# Substitutions in a minibinder directed at PurS

The binder covers an exposed strand edge and the neighbouring helix and loop of bacterial PurS, a subunit of phosphoribosylformylglycinamidine synthase. The strand offers backbone hydrogen bonds and several arginines, while the helix and loop present a largely nonpolar patch.

Target sequence: MRVRVLVRPKRGILDPQGEAVRSALPALGFEGVRSVRVGRLIELELESEAEVEAMCRRLLANPTTEEYEWEVVG

Starting minibinder, 80 residues: SSKLYVYVVMKDKKVKEDSLEAQRRIALRKSREIFRFVKKEFASTGMEIVVKVTIEIKGRFFTFVFDDGGRDPEEEIANQ

Co-folded model of the target and the binder:
């Protein structure tokens, strides 16, 4: 099975790439942009999803600075 | 392969339409425009990108996920 893990900086953590995008959007007519966060997408090929949560917490994301979400996509 | 993930959150105060269906269509259109811009901004990296956009319109939240995989995706997650 394929699993997608999305890892991004927690709110309040410095994110220069996200700020660069956020600051450019008003000039294109997109007002009201509250945040842009830039992170990583990690694709996993696994026999089951049983260990994904533990992998995220212990290996794939820094629990101090990052948050994550995941889903099965195939 | 390496992929970037970009999550954009905004509140659109200019939408006048009150119906859920009209708001959803507007949110999708704007989200697609944001996706195209973000894709262009990161084009020089050579990395594929996934963009998630959440737009609040009059207290409703619309979330769309766009993949750089060669087609224009439909929304995958409605109102959170």
């Amino acid at each position: 099975m394929r699993v997608r893990v999305l890892v991004r900086p927690k709110r309040g953590i410095l994110d220069p790439q996200g700020e660069a995008v956020r600051s450019a959007l008003p000039a294109l007519g997109f007002e009201g942009v509250r945040s842009v966060r830039v992170g990583r997408l990690i694709e996993l090929e696994l026999e089951s999803e049983a260990e994904v949560e533990a992998m995220c917490r212990r290996l794939l994301a820094n629990p101090t600075t990052e948050e994550y979400e995941w889903e099965v996509v195939g | 392969s390496s992929k970037l993930y970009v999550y954009v959150v905004m509140k659109d105060k200019k939408v006048k339409e009150d119906s859920l269906e009209a708001q959803r269509r507007i949110a999708l259109r704007k989200s697609r425009e944001i996706f195209r811009f973000v894709k262009k901004e990161f084009a020089s990296t050579g990395m594929e990108i996934v963009v998630k956009v959440t737009i609040e319109i009059k207290g409703r939240f619309f979330t769309f996920v766009f993949d750089d995989g060669g087609r224009d995706p439909e929304e995958e997650i409605a109102n959170q």

The binder's first strand pairs with the target's strand edge, and its first helix lies over the patch. All structures and outcomes here come from computation, and none is measured. Each round alters the reference, meaning the best design so far. Residues belong to the binder unless identified as the target's.

## The paired strand and adjoining helix

Round 1 puts alanine in place of Tyr5, histidine in place of Lys11, glutamine in place of Ile34 and tyrosine in place of Phe37. Predicted binding moves sharply downward. In the reference, Tyr5 rests on target Leu6, Arg8 and Arg40, Lys11 on target Arg34, Ile34 on target Phe30, and Phe37 on target Ala24, Leu25 and Leu28. The variant cannot be placed reliably, so its contacts are unknown.

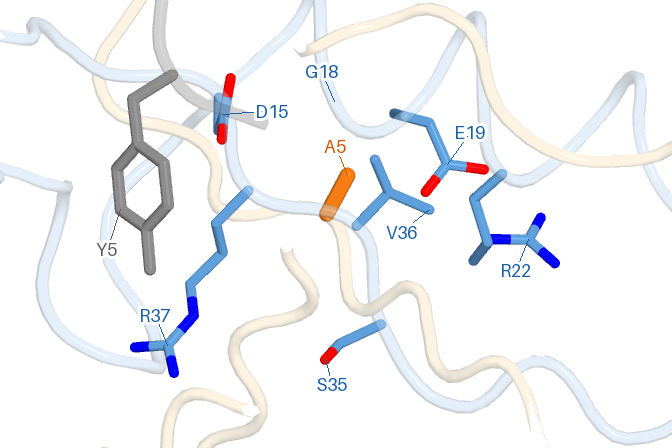
Alanine in place of Tyr5, overlaid on the reference pose with target residues including Arg22, Ser35 and Arg37, showing the old side chain in gray, the new in orange and the target in blue. Here and below, any dashes link polar atoms that lie close in one sampled model; a bond that most other predictions lack is treated as absent in the text.

Round 2 combines alanine in place of Val9, tyrosine in place of Glu33, phenylalanine in place of Val38 and glutamine in place of Phe42. Against the reference, it ranks far lower for predicted binding. Again no dependable arrangement emerges. Losing the Phe42 ring from target Gln17, Val21 and Val38 may matter, but the substitutions cannot be separated.

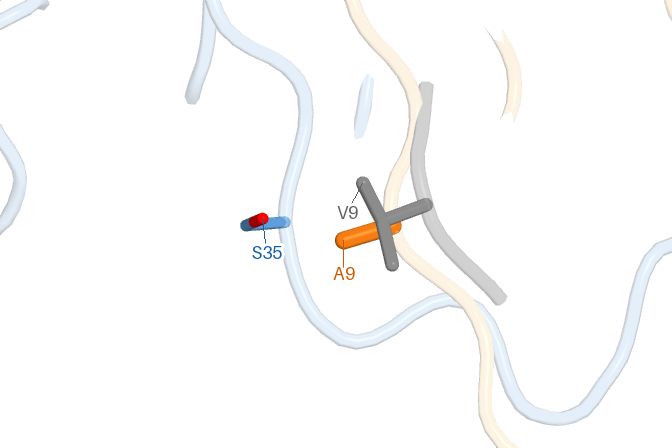
Alanine in place of Val9, with target Ser35.

Round 3 introduces valine in place of Ser2 and phenylalanine in place of Glu41. The computed change in binding is an increase, and the variant becomes the reference. Neither original residue has a consistent target partner, whereas Val2 lies against target Arg40 and Ile42, and Phe41 covers target Ala20 and Val21. Added nonpolar burial on the strand, the helix or both probably explains the gain.

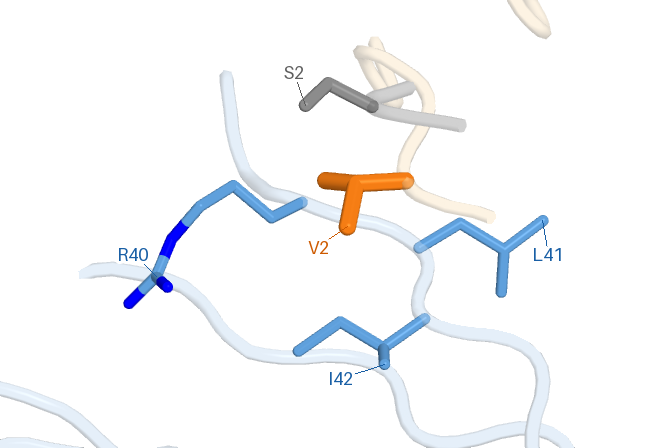
Valine in place of Ser2, with target Arg40, Leu41 and Ile42.

Round 4 tests threonine in place of Met10 and valine in place of Lys11. Predicted binding moves in neither direction, and the reference stands. Thr10 stays against target Val33 and adds hydrogen bonds to the backbone of target Gly32 and Val33. Val11 preserves strand pairing while removing a positive charge near target Arg34. These apparently favourable changes bring no net benefit.

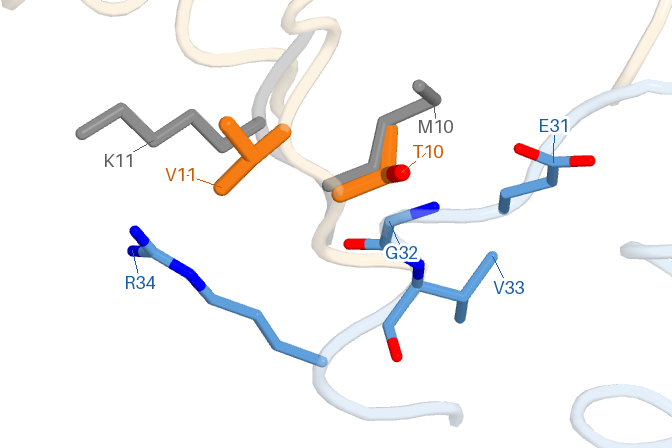
Threonine in place of Met10 and valine in place of Lys11, with target Glu31 through Arg34.

Round 5 puts tyrosine in place of Phe41. It ranks about level with the reference for modelled binding and is not retained. The ring still meets target Val21, though no longer target Ala20, suggesting that this helix position has room for a hydroxyl.

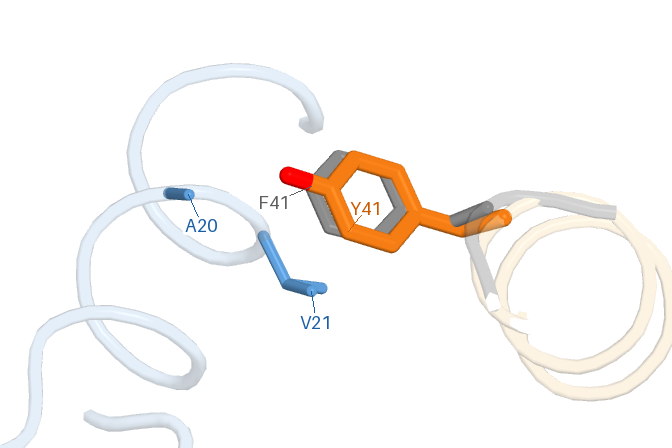
Tyrosine in place of Phe41, with target Ala20 and Val21.

Round 6 uses leucine in place of Tyr5. Expected binding is essentially unchanged, so tyrosine stays. Leucine keeps the contact with target Leu6 and the backbone hydrogen bond to target Gly39, and also leans on target Gly39 and Arg40. An aromatic ring appears unnecessary at this strand position.

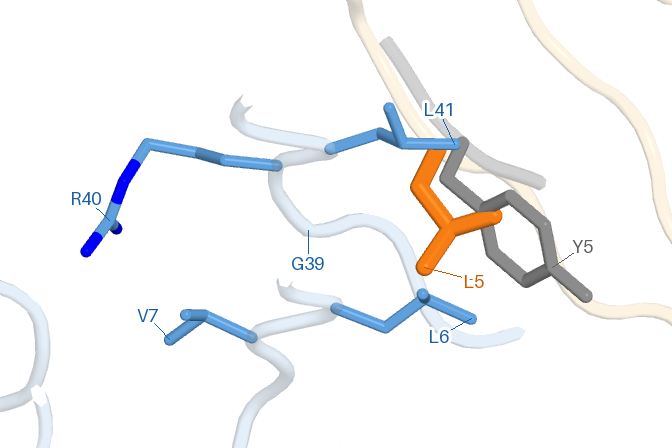
Leucine in place of Tyr5, with target Leu6, Gly39, Arg40 and Leu41.

Round 7 brings histidine in place of Val9, phenylalanine in place of Glu33, tyrosine in place of Phe42 and leucine in place of Val50. The predicted direction for binding is downward. His9 and Phe33 keep their predecessors' partners, and Leu50, on the second strand, reaches target Arg4 and Leu41. Tyr42 trades packing against target Gln17 for a hydrogen bond to its backbone. This round alone cannot assign the loss.

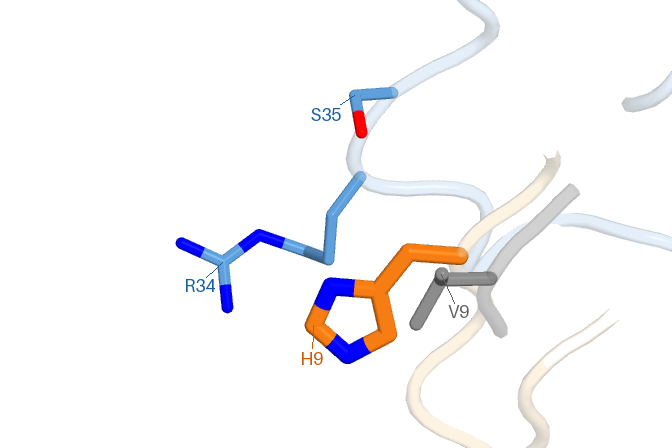
Histidine in place of Val9, with target Arg34 and Ser35.

Round 8 examines tyrosine in place of Phe42 alone. It ranks below the reference for computed binding. The same trade occurs at target Gln17, contact with target Val21 persists, and Glu56 loses its salt bridge to target Arg34. A hydroxyl must shed water to enter an interface, and the new hydrogen bond may not repay that cost and the lost packing. This substitution could also account for round 7.

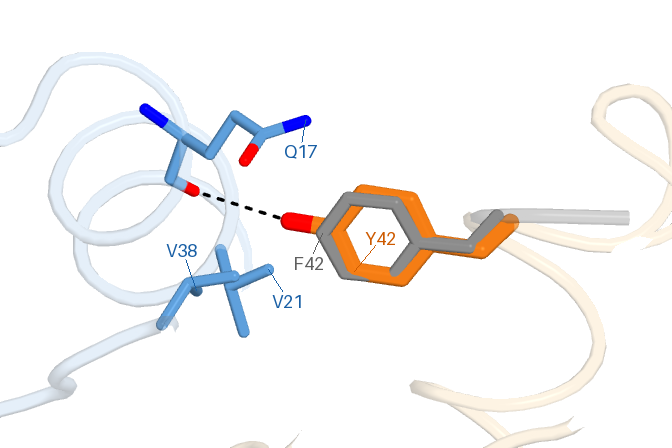
Tyrosine in place of Phe42, with target Gln17, Val21 and Val38.

Round 9 combines phenylalanine in place of Leu4, arginine in place of Tyr5, methionine in place of Lys11 and leucine in place of Phe37. The result is a large decrease in predicted binding. Phe4 gains packing against target Gln17 and Val38, while Phe42 loses target Gln17, perhaps through competition between the rings. Leu37 gives up target Ala24 and Leu25 and meets target Phe30. Arg5 and Met11 preserve strand pairing, although Arg5 adds positive charge to an arginine-rich region. No single cause is isolated.

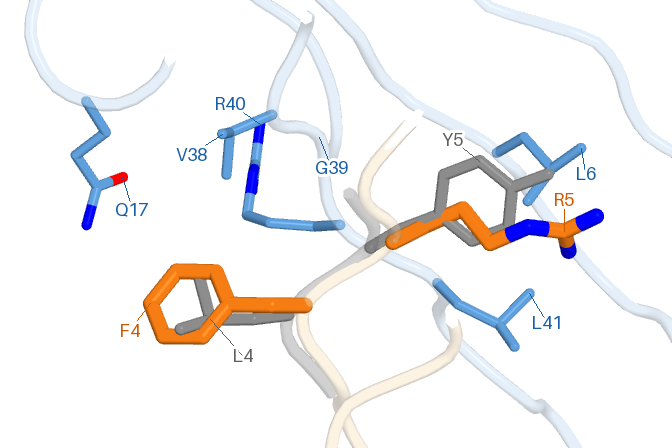
Arginine in place of Tyr5 and phenylalanine in place of Leu4, with target Leu6, Gln17 and Val38 through Leu41.

## The charged and nonpolar faces of the sheet

Round 10 puts glutamate in place of Tyr7. Predicted binding moves upward, making this the new reference. Glu7 keeps the backbone hydrogen bond to target Arg37 and adds salt bridges to target Arg8 and Arg37. Because the substitution stands alone, the gain belongs to it, most plausibly because a carboxylate complements these positive side chains.

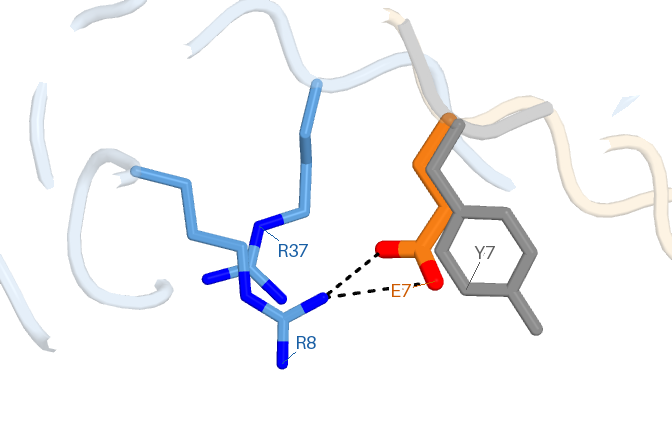
Glutamate in place of Tyr7, with target Arg8 and Arg37.

Round 11 tests aspartate in place of Glu7, glutamine in place of Val8, arginine in place of Lys14 and tyrosine in place of Phe42. Compared with the reference, it ranks far lower for modelled binding. The shorter Asp7 retains a salt bridge only to target Arg8, and Gln8 brings a polar amide against target Val33 and Val36. Arg14 exchanges a salt bridge with target Glu31 for a hydrogen bond to the backbone of target Gly29. Tyr42 repeats an unfavourable substitution, which the others may compound.

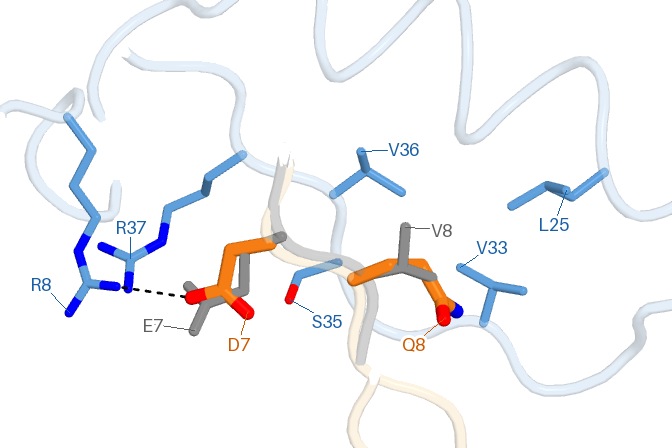
Aspartate in place of Glu7 and glutamine in place of Val8, with target Arg8, Val33, Val36 and Arg37.

Round 12 uses isoleucine in place of Glu56. There is no appreciable change in computed binding, and glutamate remains. This second-strand position loses its salt bridge to target Arg34, while Met10 picks up target Phe30 and Gly32. The bridge seems dispensable, as exposed charge pairs often are.

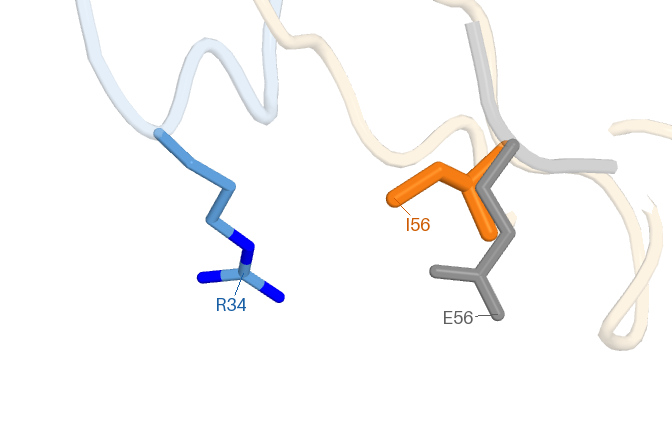
Isoleucine in place of Glu56, with target Arg34.

Round 13 introduces aspartate in place of Val6 and methionine in place of Ile34. Expected binding shifts downward. Val6 sits against target Val38, whereas Asp6 only grazes that residue and its neighbours. Met34 keeps target Phe30 and adds target Leu25. A charge stranded among the target's valines is the likelier cause, although it is not tested alone.

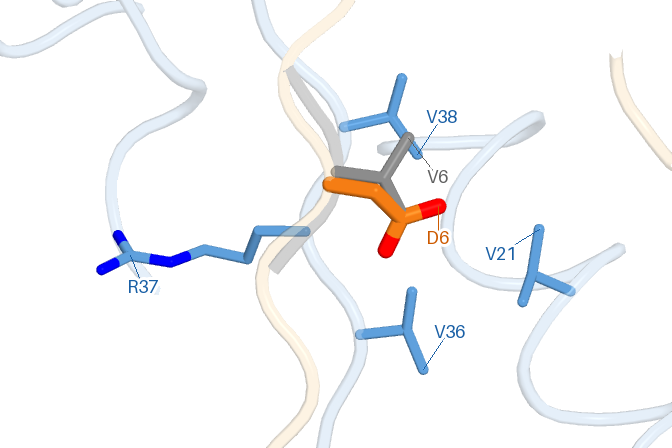
Aspartate in place of Val6, with target Val21, Val36, Arg37 and Val38.

## Around the target loop and the interface rim

Round 14 combines asparagine in place of Val9, leucine in place of Asp72, valine in place of Pro73 and isoleucine in place of Asn79. The variant ranks above the reference for predicted binding, and all four substitutions carry forward. Asn9 maintains backbone pairing with target Arg34 and Ser35 and adds a hydrogen bond to that arginine. The other positions make no lasting target contact before or after, but salt bridges appear between Glu74 and target Arg4, and between Lys3 and target Glu43. The gain may be direct, indirect or both.

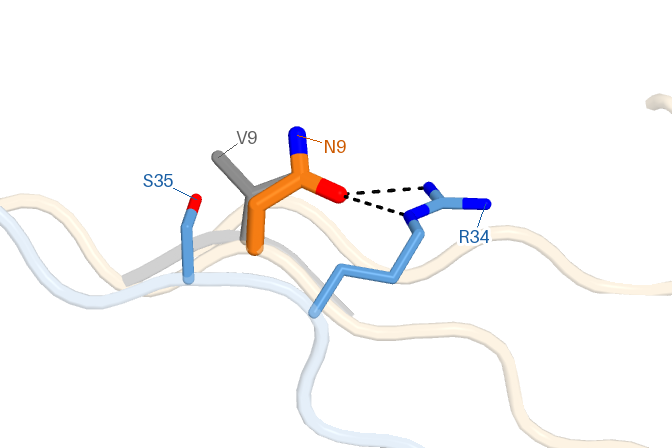
Asparagine in place of Val9, with target Arg34 and Ser35.

Round 15 puts methionine in place of Ile34 and isoleucine in place of Phe37. Modelled binding shows no real change, and neither is kept. Ile37 touches target Leu28 and Phe30 but leaves target Ala24 and Leu25. Met34 reaches target Leu25, so one helix position may compensate for the other.

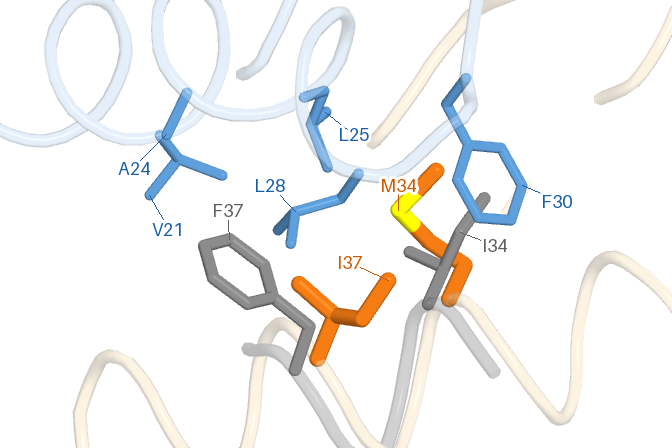
Isoleucine in place of Phe37 and methionine in place of Ile34, with target Ala24, Leu25, Leu28 and Phe30.

Round 16 brings methionine in place of Leu4, glutamate in place of Asn9, glutamate in place of Lys14 and valine in place of Thr45. Predicted binding moves neither up nor down, leaving the reference as it is. Glu9 forms a salt bridge with target Arg11 and a hydrogen bond with target Ser35, while loop position 14 loses its bridge to target Glu31. Met4 settles against target Val38, and Val45 has no stable partner. Gains and losses may cancel, or each may be small.

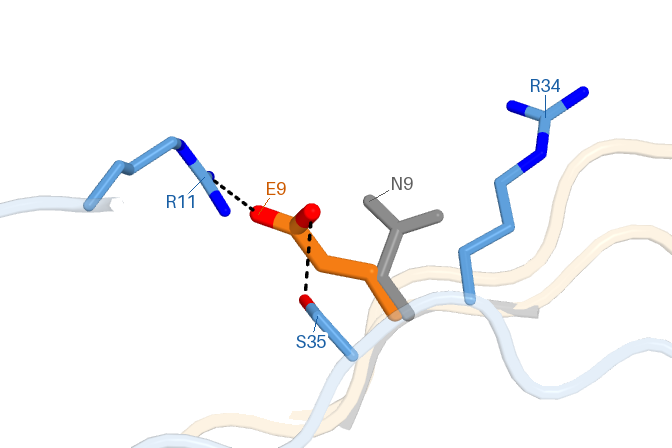
Glutamate in place of Asn9, with target Arg11, Arg34 and Ser35.

Round 17 tests methionine in place of Val8, asparagine in place of Lys11, tryptophan in place of Ile34 and phenylalanine in place of Val50. It ranks far below the reference for computed binding. Trp34 leaves target Phe30 for target Val21, Leu25 and Val36, while Met8 spreads across target Val33 and Val36. Phe50 reaches target Arg4 and Leu41, Asn11 lacks the packing against target Arg34, and Phe37 loses target Ala24. Crowding in the nonpolar core is a plausible but untested explanation.

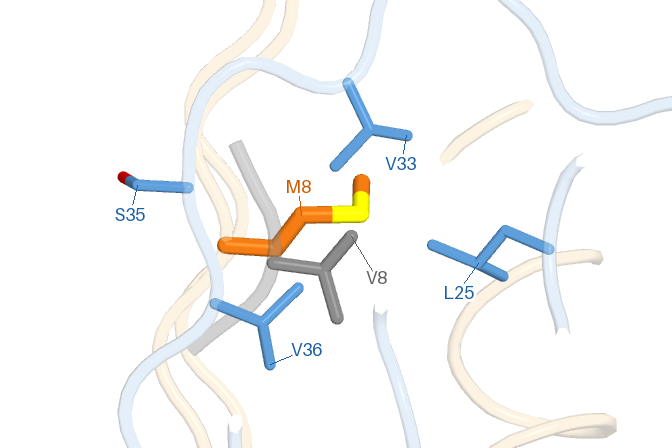
Methionine in place of Val8, with target Leu25, Val33, Ser35 and Val36.

Round 18 combines glutamate in place of Asn9, glutamate in place of Lys14, asparagine in place of Lys52 and serine in place of Ala78. The expected change in binding is negligible, and the reference holds. As in round 16, a salt bridge to target Arg11 appears and that to target Glu31 disappears. Positions 52 and 78 have no persistent target contact in either design.

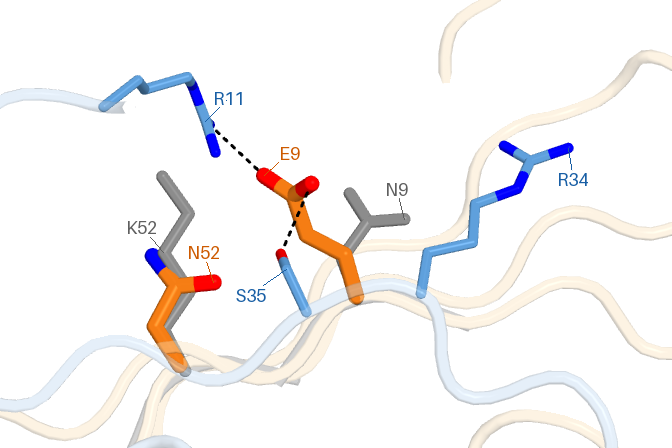
Glutamate in place of Asn9 and asparagine in place of Lys52, with target Arg11, Arg34 and Ser35.

## The whole interface

The best design is that of round 14, which ranks far above the start for predicted binding and has a confidently modelled interface. It carries Val2, Glu7, Asn9, Phe41, Leu72, Val73 and Ile79.

Final sequence: SVKLYVEVNMKDKKVKEDSLEAQRRIALRKSREIFRFVKKFFASTGMEIVVKVTIEIKGRFFTFVFDDGGRLVEEEIAIQ

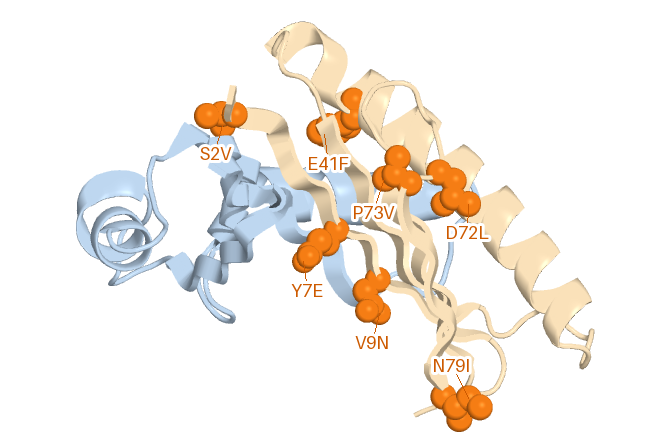
The final complex, with the target in pale blue, the binder in pale orange and side chains that differ from the start as orange spheres.

The predictions favour a binder strand paired along the target from its Gly32 to its Glu43, with side chains matched to each face. Toward target Arg8 and Arg37, position 7 benefits from glutamate. Toward the target's valines, positions 6 and 8 appear best kept compact and nonpolar. Valine suits position 2, position 5 accepts tyrosine or leucine, and position 9 accommodates asparagine or glutamate in the combinations tried. On the helix, the predictions favour nonpolar residues at 34 and 37 that together cover target Leu25, Leu28 and Phe30, an aromatic ring at 41, and phenylalanine at 42. The salt bridges from Lys14 and Glu56 seem less important.

The predictions argue against tyrosine at 42. With less certainty, because these substitutions come in groups, they also argue against charge at 6, a polar side chain at 8, and added bulk at 8 and 34 together.